Scientist: The binder covers a patch of strands and neighbouring loops on a bacterial VOC family protein.

The target sequence is: MSEVIPYLYIKGAAKAIEFYTRAFGARETYARITDGDGRVGHAEITIGASTLMLADEHPEIGVVSPATLGGSHMSFFVAVPDVDDMVKQAVAAGGRLSRPVENKFYGHRAGEITDPFGYRWTLSTKIEDVSEDEVQRRAKEEQKKRAASA

The starting minibinder, 73 residues long, is: SARLERLLFGMQSYMTIQLYATPARDRAGLLARMMRDMRRRAREAGMAGPDFERGARRLEREMQEFIRELARQ

Structure prediction before any mutation:
Amino acid sequence: MSEVIPYLYIKGAAKAIEFYTRAFGARETYARITDGDGRVGHAEITIGASTLMLADEHPEIGVVSPATLGGSHMSFFVAVPDVDDMVKQAVAAGGRLSRPVENKFYGHRAGEITDPFGYRWTLSTKIEDVSEDEVQRRAKEEQKKRAASA
Amino acid sequence: SARLERLLFGMQSYMTIQLYATPARDRAGLLARMMRDMRRRAREAGMAGPDFERGARRLEREMQEFIRELARQ
Repeated sequence: MSEVIPYLYIKGAAKAIEFYTRAFGARETYARITDGDGRVGHAEITIGASTLMLADEHPEIGVVSPATLGGSHMSFFVAVPDVDDMVKQAVAAGGRLSRPVENKFYGHRAGEITDPFGYRWTLSTKIEDVSEDEVQRRAKEEQKKRAASA
Repeated sequence: SARLERLLFGMQSYMTIQLYATPARDRAGLLARMMRDMRRRAREAGMAGPDFERGARRLEREMQEFIRELARQ
């Protein structure tokens, strides 16, 4: 077993490739397969060091996208050099900031983009080396804060 | 290579969907057209060669069996 490669089914996959290129610097690794109407039958992209595959949905045979399902049950995590710049770039490309960018107790600055096709992307930058013991201490403090705000 | 294997998987994924969505009487002709298109694309991409052709022949046999399986349902 070498790696897990996600396969995304998308309503409007050609536009999704344009979005992923502008937002995340995606690059197609070989020519996409297209239908006569311009729908994507199969494509492969890289985002950073990772490979993803994608195609347009076919709801008529049960191959559906987040748009057809009414949401996505999963999200992607991407470690990036500068989450603030990446979020600006993703929003400019058409994404929506669905969780604000914040410094997290475990030493990362992170936020979440929901892309126009219904997939979610957690973008994270490591900003601090935090020991395991310190992470546990901060997690306990964070639990206290959330309980007090309920 | 890993790139060749991913391409062949992508072609298989595409062909499976197309054959499933196509009336039974038209499936053999469609498969023949898709195999010709795949070989053309491989030549244009510089991926043609003995390894590609071995993979392509295996894929074609698998899709022919898939067509027969669909006919039994």

How do they meet?

Colleague: Mostly through the binder's first helix, which lies across target strand residues Y7, E44 and M53 and reaches the loops around I33 and H58. All structures and binding effects here are computed, not measured.

Scientist: In the first trial, is the binder change R57E harmful or helpful to the complex?

Colleague: Neither; it is predicted to be roughly neutral. This position is on the third helix, where neither side chain keeps in contact with the target, which probably explains why reversing the charge matters so little. The start remains the running best.

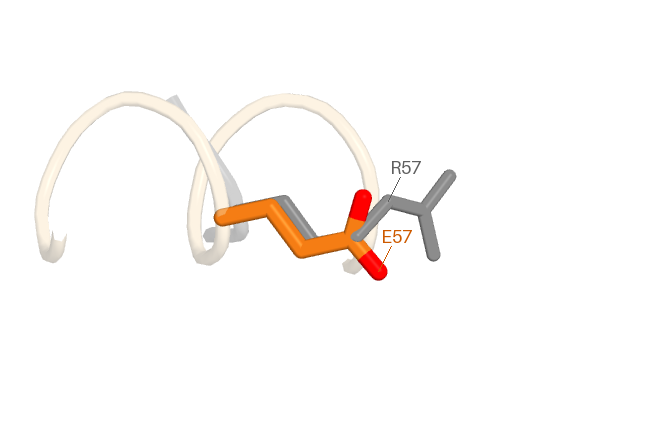
R57E has no target residue near enough to draw; close-ups show old side chains in gray, new ones in orange and target residues in blue. These views use one predicted model apiece and draw its polar contacts as dashes; the text counts only contacts that most of the models share.

Scientist: Would you keep the G10N variant or drop it?

Colleague: Drop it; predicted binding suffers badly. G10, on the first helix, just grazes target I33 and H42. With asparagine, the binder has no reliable placement, perhaps because a side chain cannot fit there.

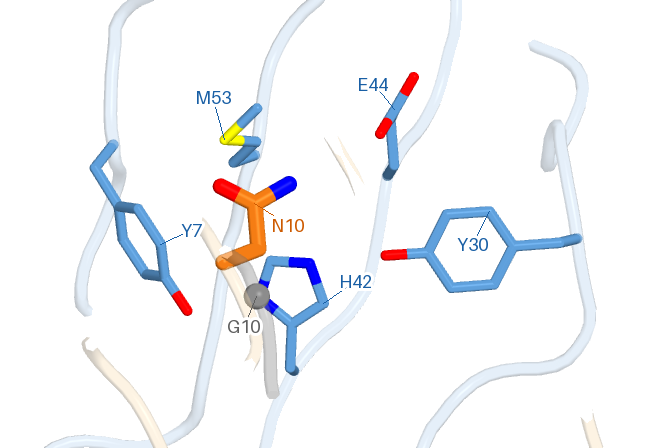
G10N with target Y7, Y30, H42, E44 and M53.

Scientist: Does Q18L make the binder less effective?

Colleague: No, it is predicted to be about equally effective. On the first helix, glutamine lightly touches target D35 and H58, while leucine brushes only H58. Binder R3 gains packing against target Y30, without an overall benefit, so Q18 stays.

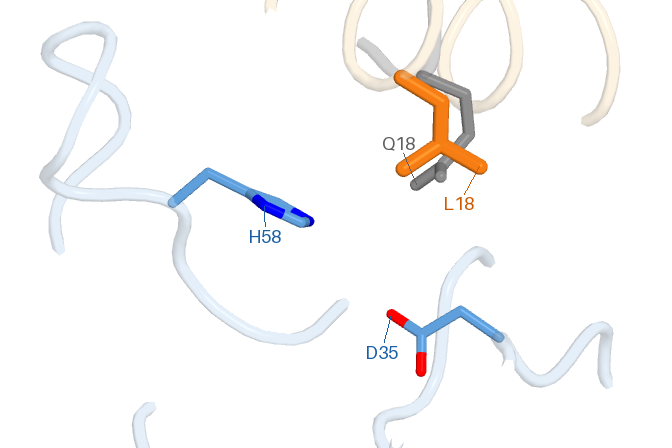
Q18L beside target D35 and H58.

Scientist: After G10L, does binding go down?

Colleague: Yes, predicted binding falls sharply. Glycine's light contact with target I33 and H42 gives way to an uncertain pose. Since nonpolar leucine fares like polar asparagine, size seems the likelier problem.

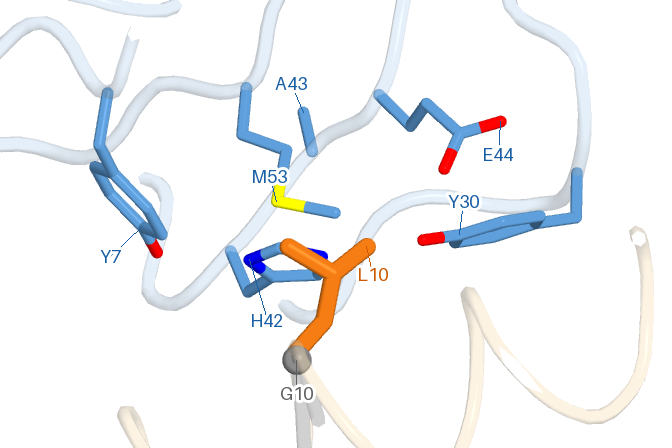
G10L laid onto the earlier design's pose, near target Y7, Y30, H42, E44 and M53.

Scientist: Does R6L undermine what the running best already does well?

Colleague: Yes, severely, in the predictions. R6, on the first helix, packs against target I5, E44 and M53 and forms a salt bridge with E44. Leucine is shorter and uncharged, which may be why no dependable pose emerges.

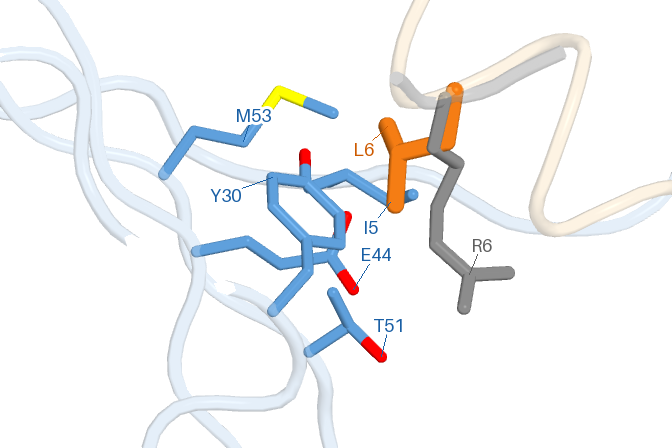
R6L laid onto the earlier design's pose, near target I5, E44 and M53.

Scientist: Is G10A harmful or helpful to the complex?

Colleague: Harmful in the predictions, though less so than asparagine or leucine. Even one added methyl group leaves the placement uncertain, suggesting that glycine lets the helix lie very close to target I33 and H42.

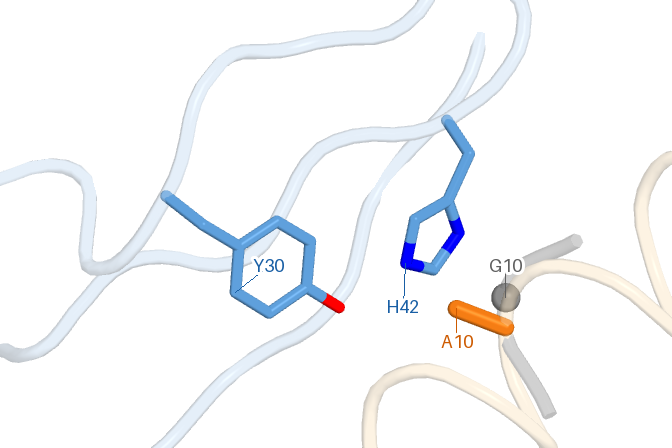
G10A beside target Y30 and H42.

Scientist: Would you keep Y14K or drop it?

Colleague: Drop it; modelled binding is far worse. Y14, on the first helix, rests against target I33 and G41 and hydrogen-bonds to D35. Lysine could in principle pair with that aspartate, yet it yields no convincing pose, so the ring's packing probably matters.

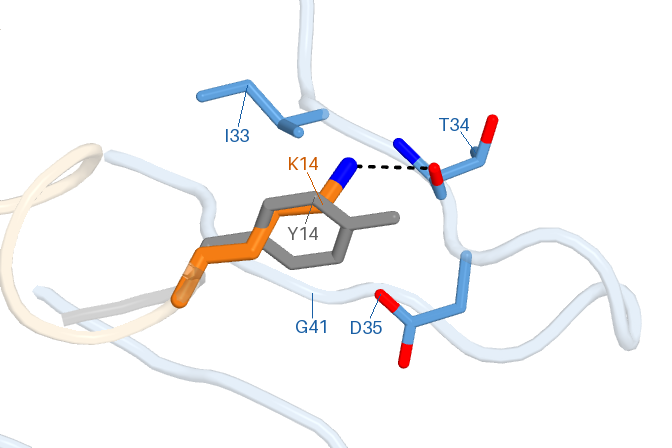
Y14K with target I33, T34, D35 and G41.

Scientist: Does G10Y make the binder less effective?

Colleague: Yes, it is predicted to be much less effective. Where glycine skims target I33 and H42, a large ring presumably crowds the surface, and the binder cannot be placed reliably.

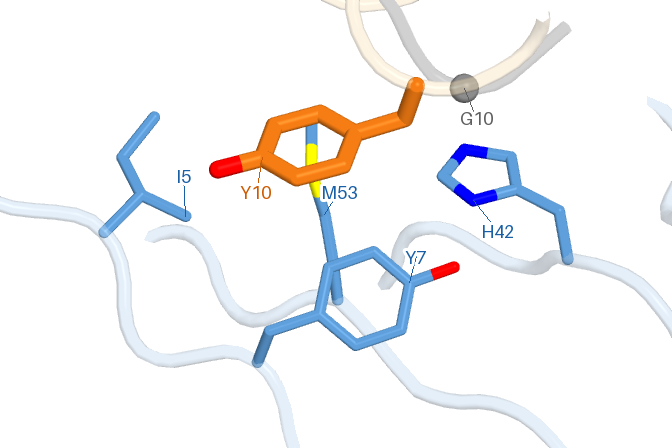
G10Y with target I5, Y7, H42 and M53.

Scientist: After R6Y, does binding go down?

Colleague: Yes, predicted binding drops, though less than with leucine. Tyrosine might replace some of arginine's packing against target I5 and M53, but it cannot form the salt bridge to E44. The pose is too uncertain to confirm that reading.

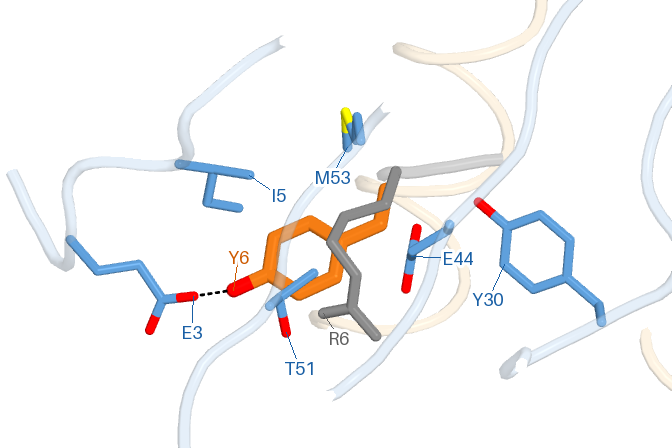
R6Y with target I5, Y30, E44 and M53.

Scientist: Does L7M undermine the running best?

Colleague: No, it keeps pace in the predictions. At this first-helix position, leucine and methionine both lie against target Y30, apparently an even trade between nonpolar side chains of similar size. The start is still the running best.

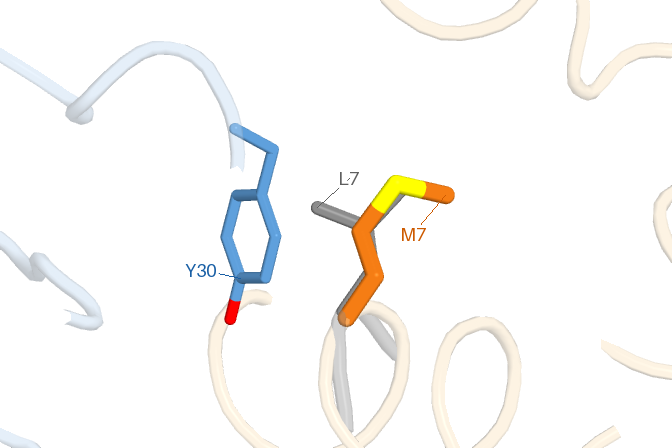
L7M beside target Y30.

Scientist: Are R6G and F9V together harmful or helpful?

Colleague: Very harmful, by the predictions. Glycine removes the side chain that pairs with target E44, while valine replaces a first-helix ring lying against target Y7 and M53. No trustworthy pose remains, and this trial cannot divide the blame between the changes.

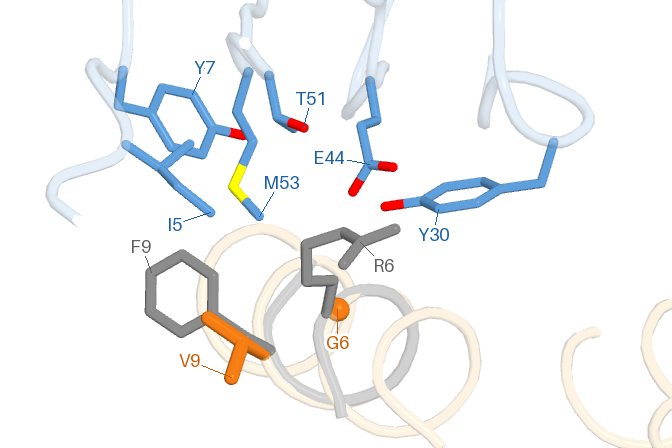
R6G and F9V laid onto the earlier design's pose, near target I5, Y7, E44 and M53.

Scientist: Would you keep I17V or drop it?

Colleague: Either way; predicted binding hardly shifts. Valine is one carbon smaller but still reaches target H58 and I61 from the first helix, so that carbon seems dispensable. With no clear gain, I17 stays.

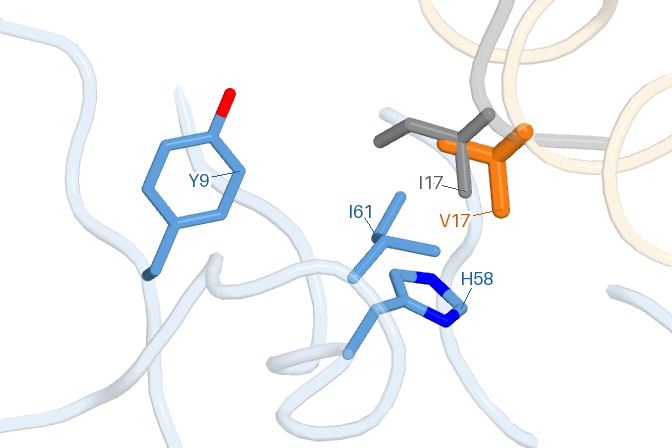
I17V with target Y9, H58 and I61.

Scientist: Do R3D and L7E together make the binder less effective?

Colleague: Yes, far less effective in the predictions. R3, early in the first helix, hydrogen-bonds to the backbone of target T29, and L7 meets target Y30. With both acidic, the placement becomes unreliable. Lost contacts or repulsion from target E44 could contribute, but neither change is tested alone.

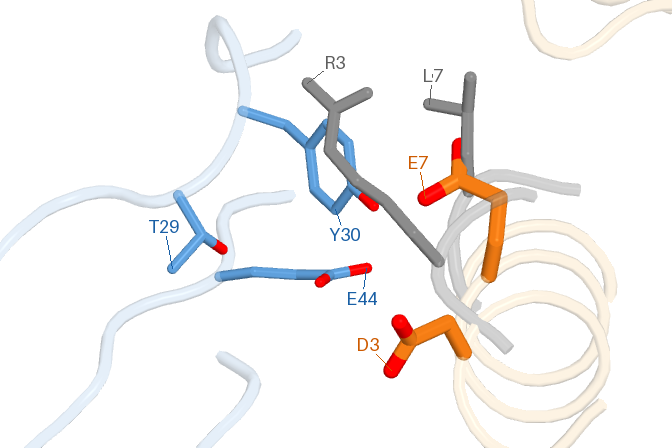
R3D and L7E with target T29, Y30 and E44.

Scientist: After L7F, does binding go down?

Colleague: No, predicted binding goes up instead. Phenylalanine meets target Y30 just as leucine does, but its flat ring may fit the tyrosine better. L7F is carried forward as the running best.

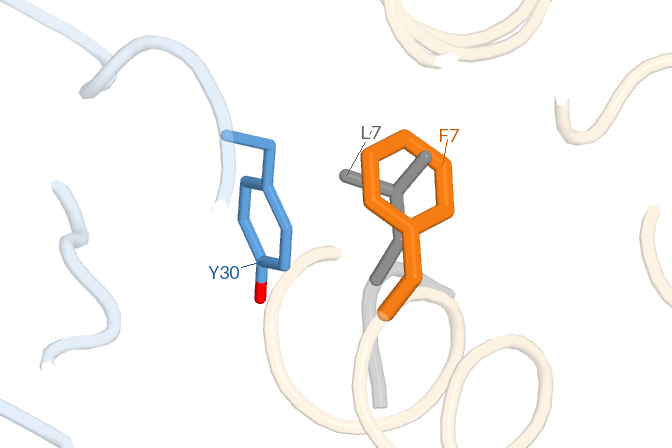
L7F beside target Y30.

Scientist: Does M11W undermine what that design does well?

Colleague: No, it is predicted to build on it. Both side chains reach target I33 from the first helix, and tryptophan may cover that nonpolar residue more fully. Binder R41, on the second helix, loses the packing against I33 that it has in the L7F design. Even so, M11W joins the running best.

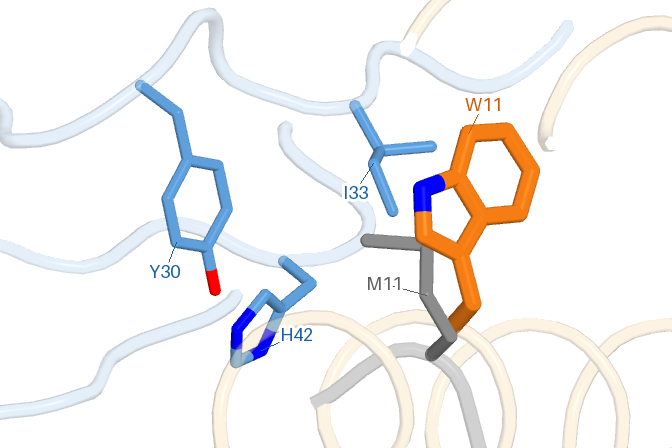
M11W with target Y30, I33 and H42.

Scientist: Are Y20K and A21L together harmful or helpful?

Colleague: Helpful, the predictions say. Late in the first helix, lysine retains tyrosine's contact with target I61. Alanine has no steady partner, whereas leucine nestles against target H58, E60 and I61. Binder S13 also gains contact with target Y7. The added packing is a plausible cause, though neither change can be credited alone. Both are carried forward.

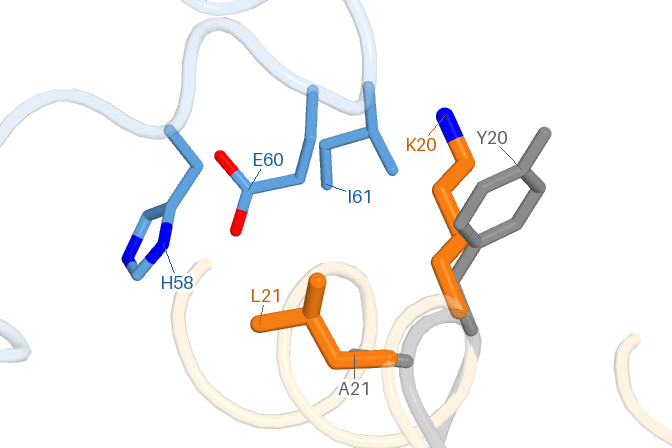
Y20K and A21L with target H58, E60 and I61.

Scientist: Would you keep or drop a variant with R6M and R41K?

Colleague: Drop it; predicted binding suffers. Methionine still lies against target I5 and M53 but loses the salt bridge to E44. In the running best, binder R41 hydrogen-bonds to the backbone of target A31 and R32, which lysine only brushes. Binder S13 also loses its packing against target Y7. Any of these losses could contribute.

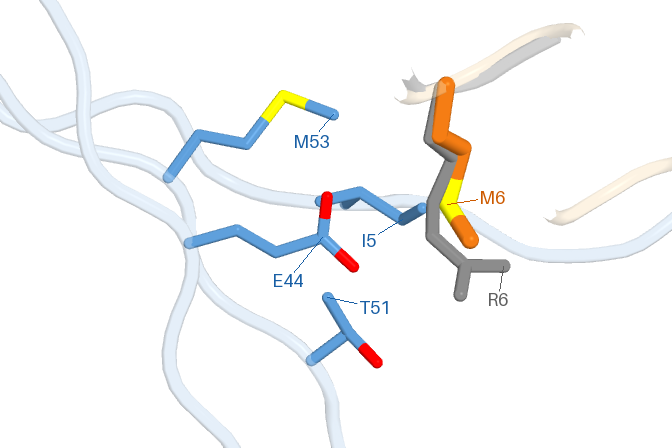
R6M with target I5, E44, T51 and M53.

Scientist: Which design ranks highest overall?

Colleague: The one carrying L7F, M11W, Y20K and A21L. Its predicted binding is far better than the start's, and its interface is modelled with confidence.

Its sequence is: SARLERFLFGWQSYMTIQLKLTPARDRAGLLARMMRDMRRRAREAGMAGPDFERGARRLEREMQEFIRELARQ

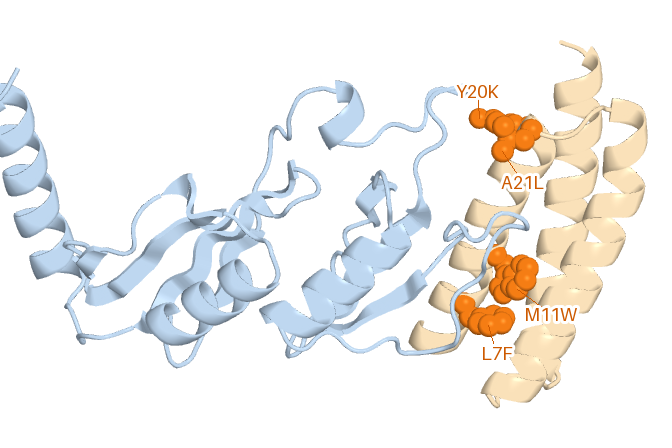
The whole final complex, with the target pale blue, the binder pale orange and side chains that differ from the start as orange spheres.

Scientist: What does this target want from a binder?

Colleague: The predictions favor a closely seated helix with glycine at position 10, where even alanine is costly. They favor arginine at 6, combining packing against target I5 and M53 with a salt bridge to E44, and tyrosine over lysine at 14, against target I33, D35 and G41. Aromatic side chains suit the nearby loop, with phenylalanine at 7 facing target Y30 and tryptophan at 11 facing target I33.

Against target H58 and I61, either isoleucine or valine serves at binder position 17, and K20 with L21 is favored as a pair. Binder F9, against target Y7 and M53, and binder R41, bonding to the target's backbone, look worth retaining, though their evidence comes only from paired changes.

The predictions argue against adding bulk at 10, giving up the positive charge at 6, trading the ring at 14 for lysine, or making 3 and 7 acidic together.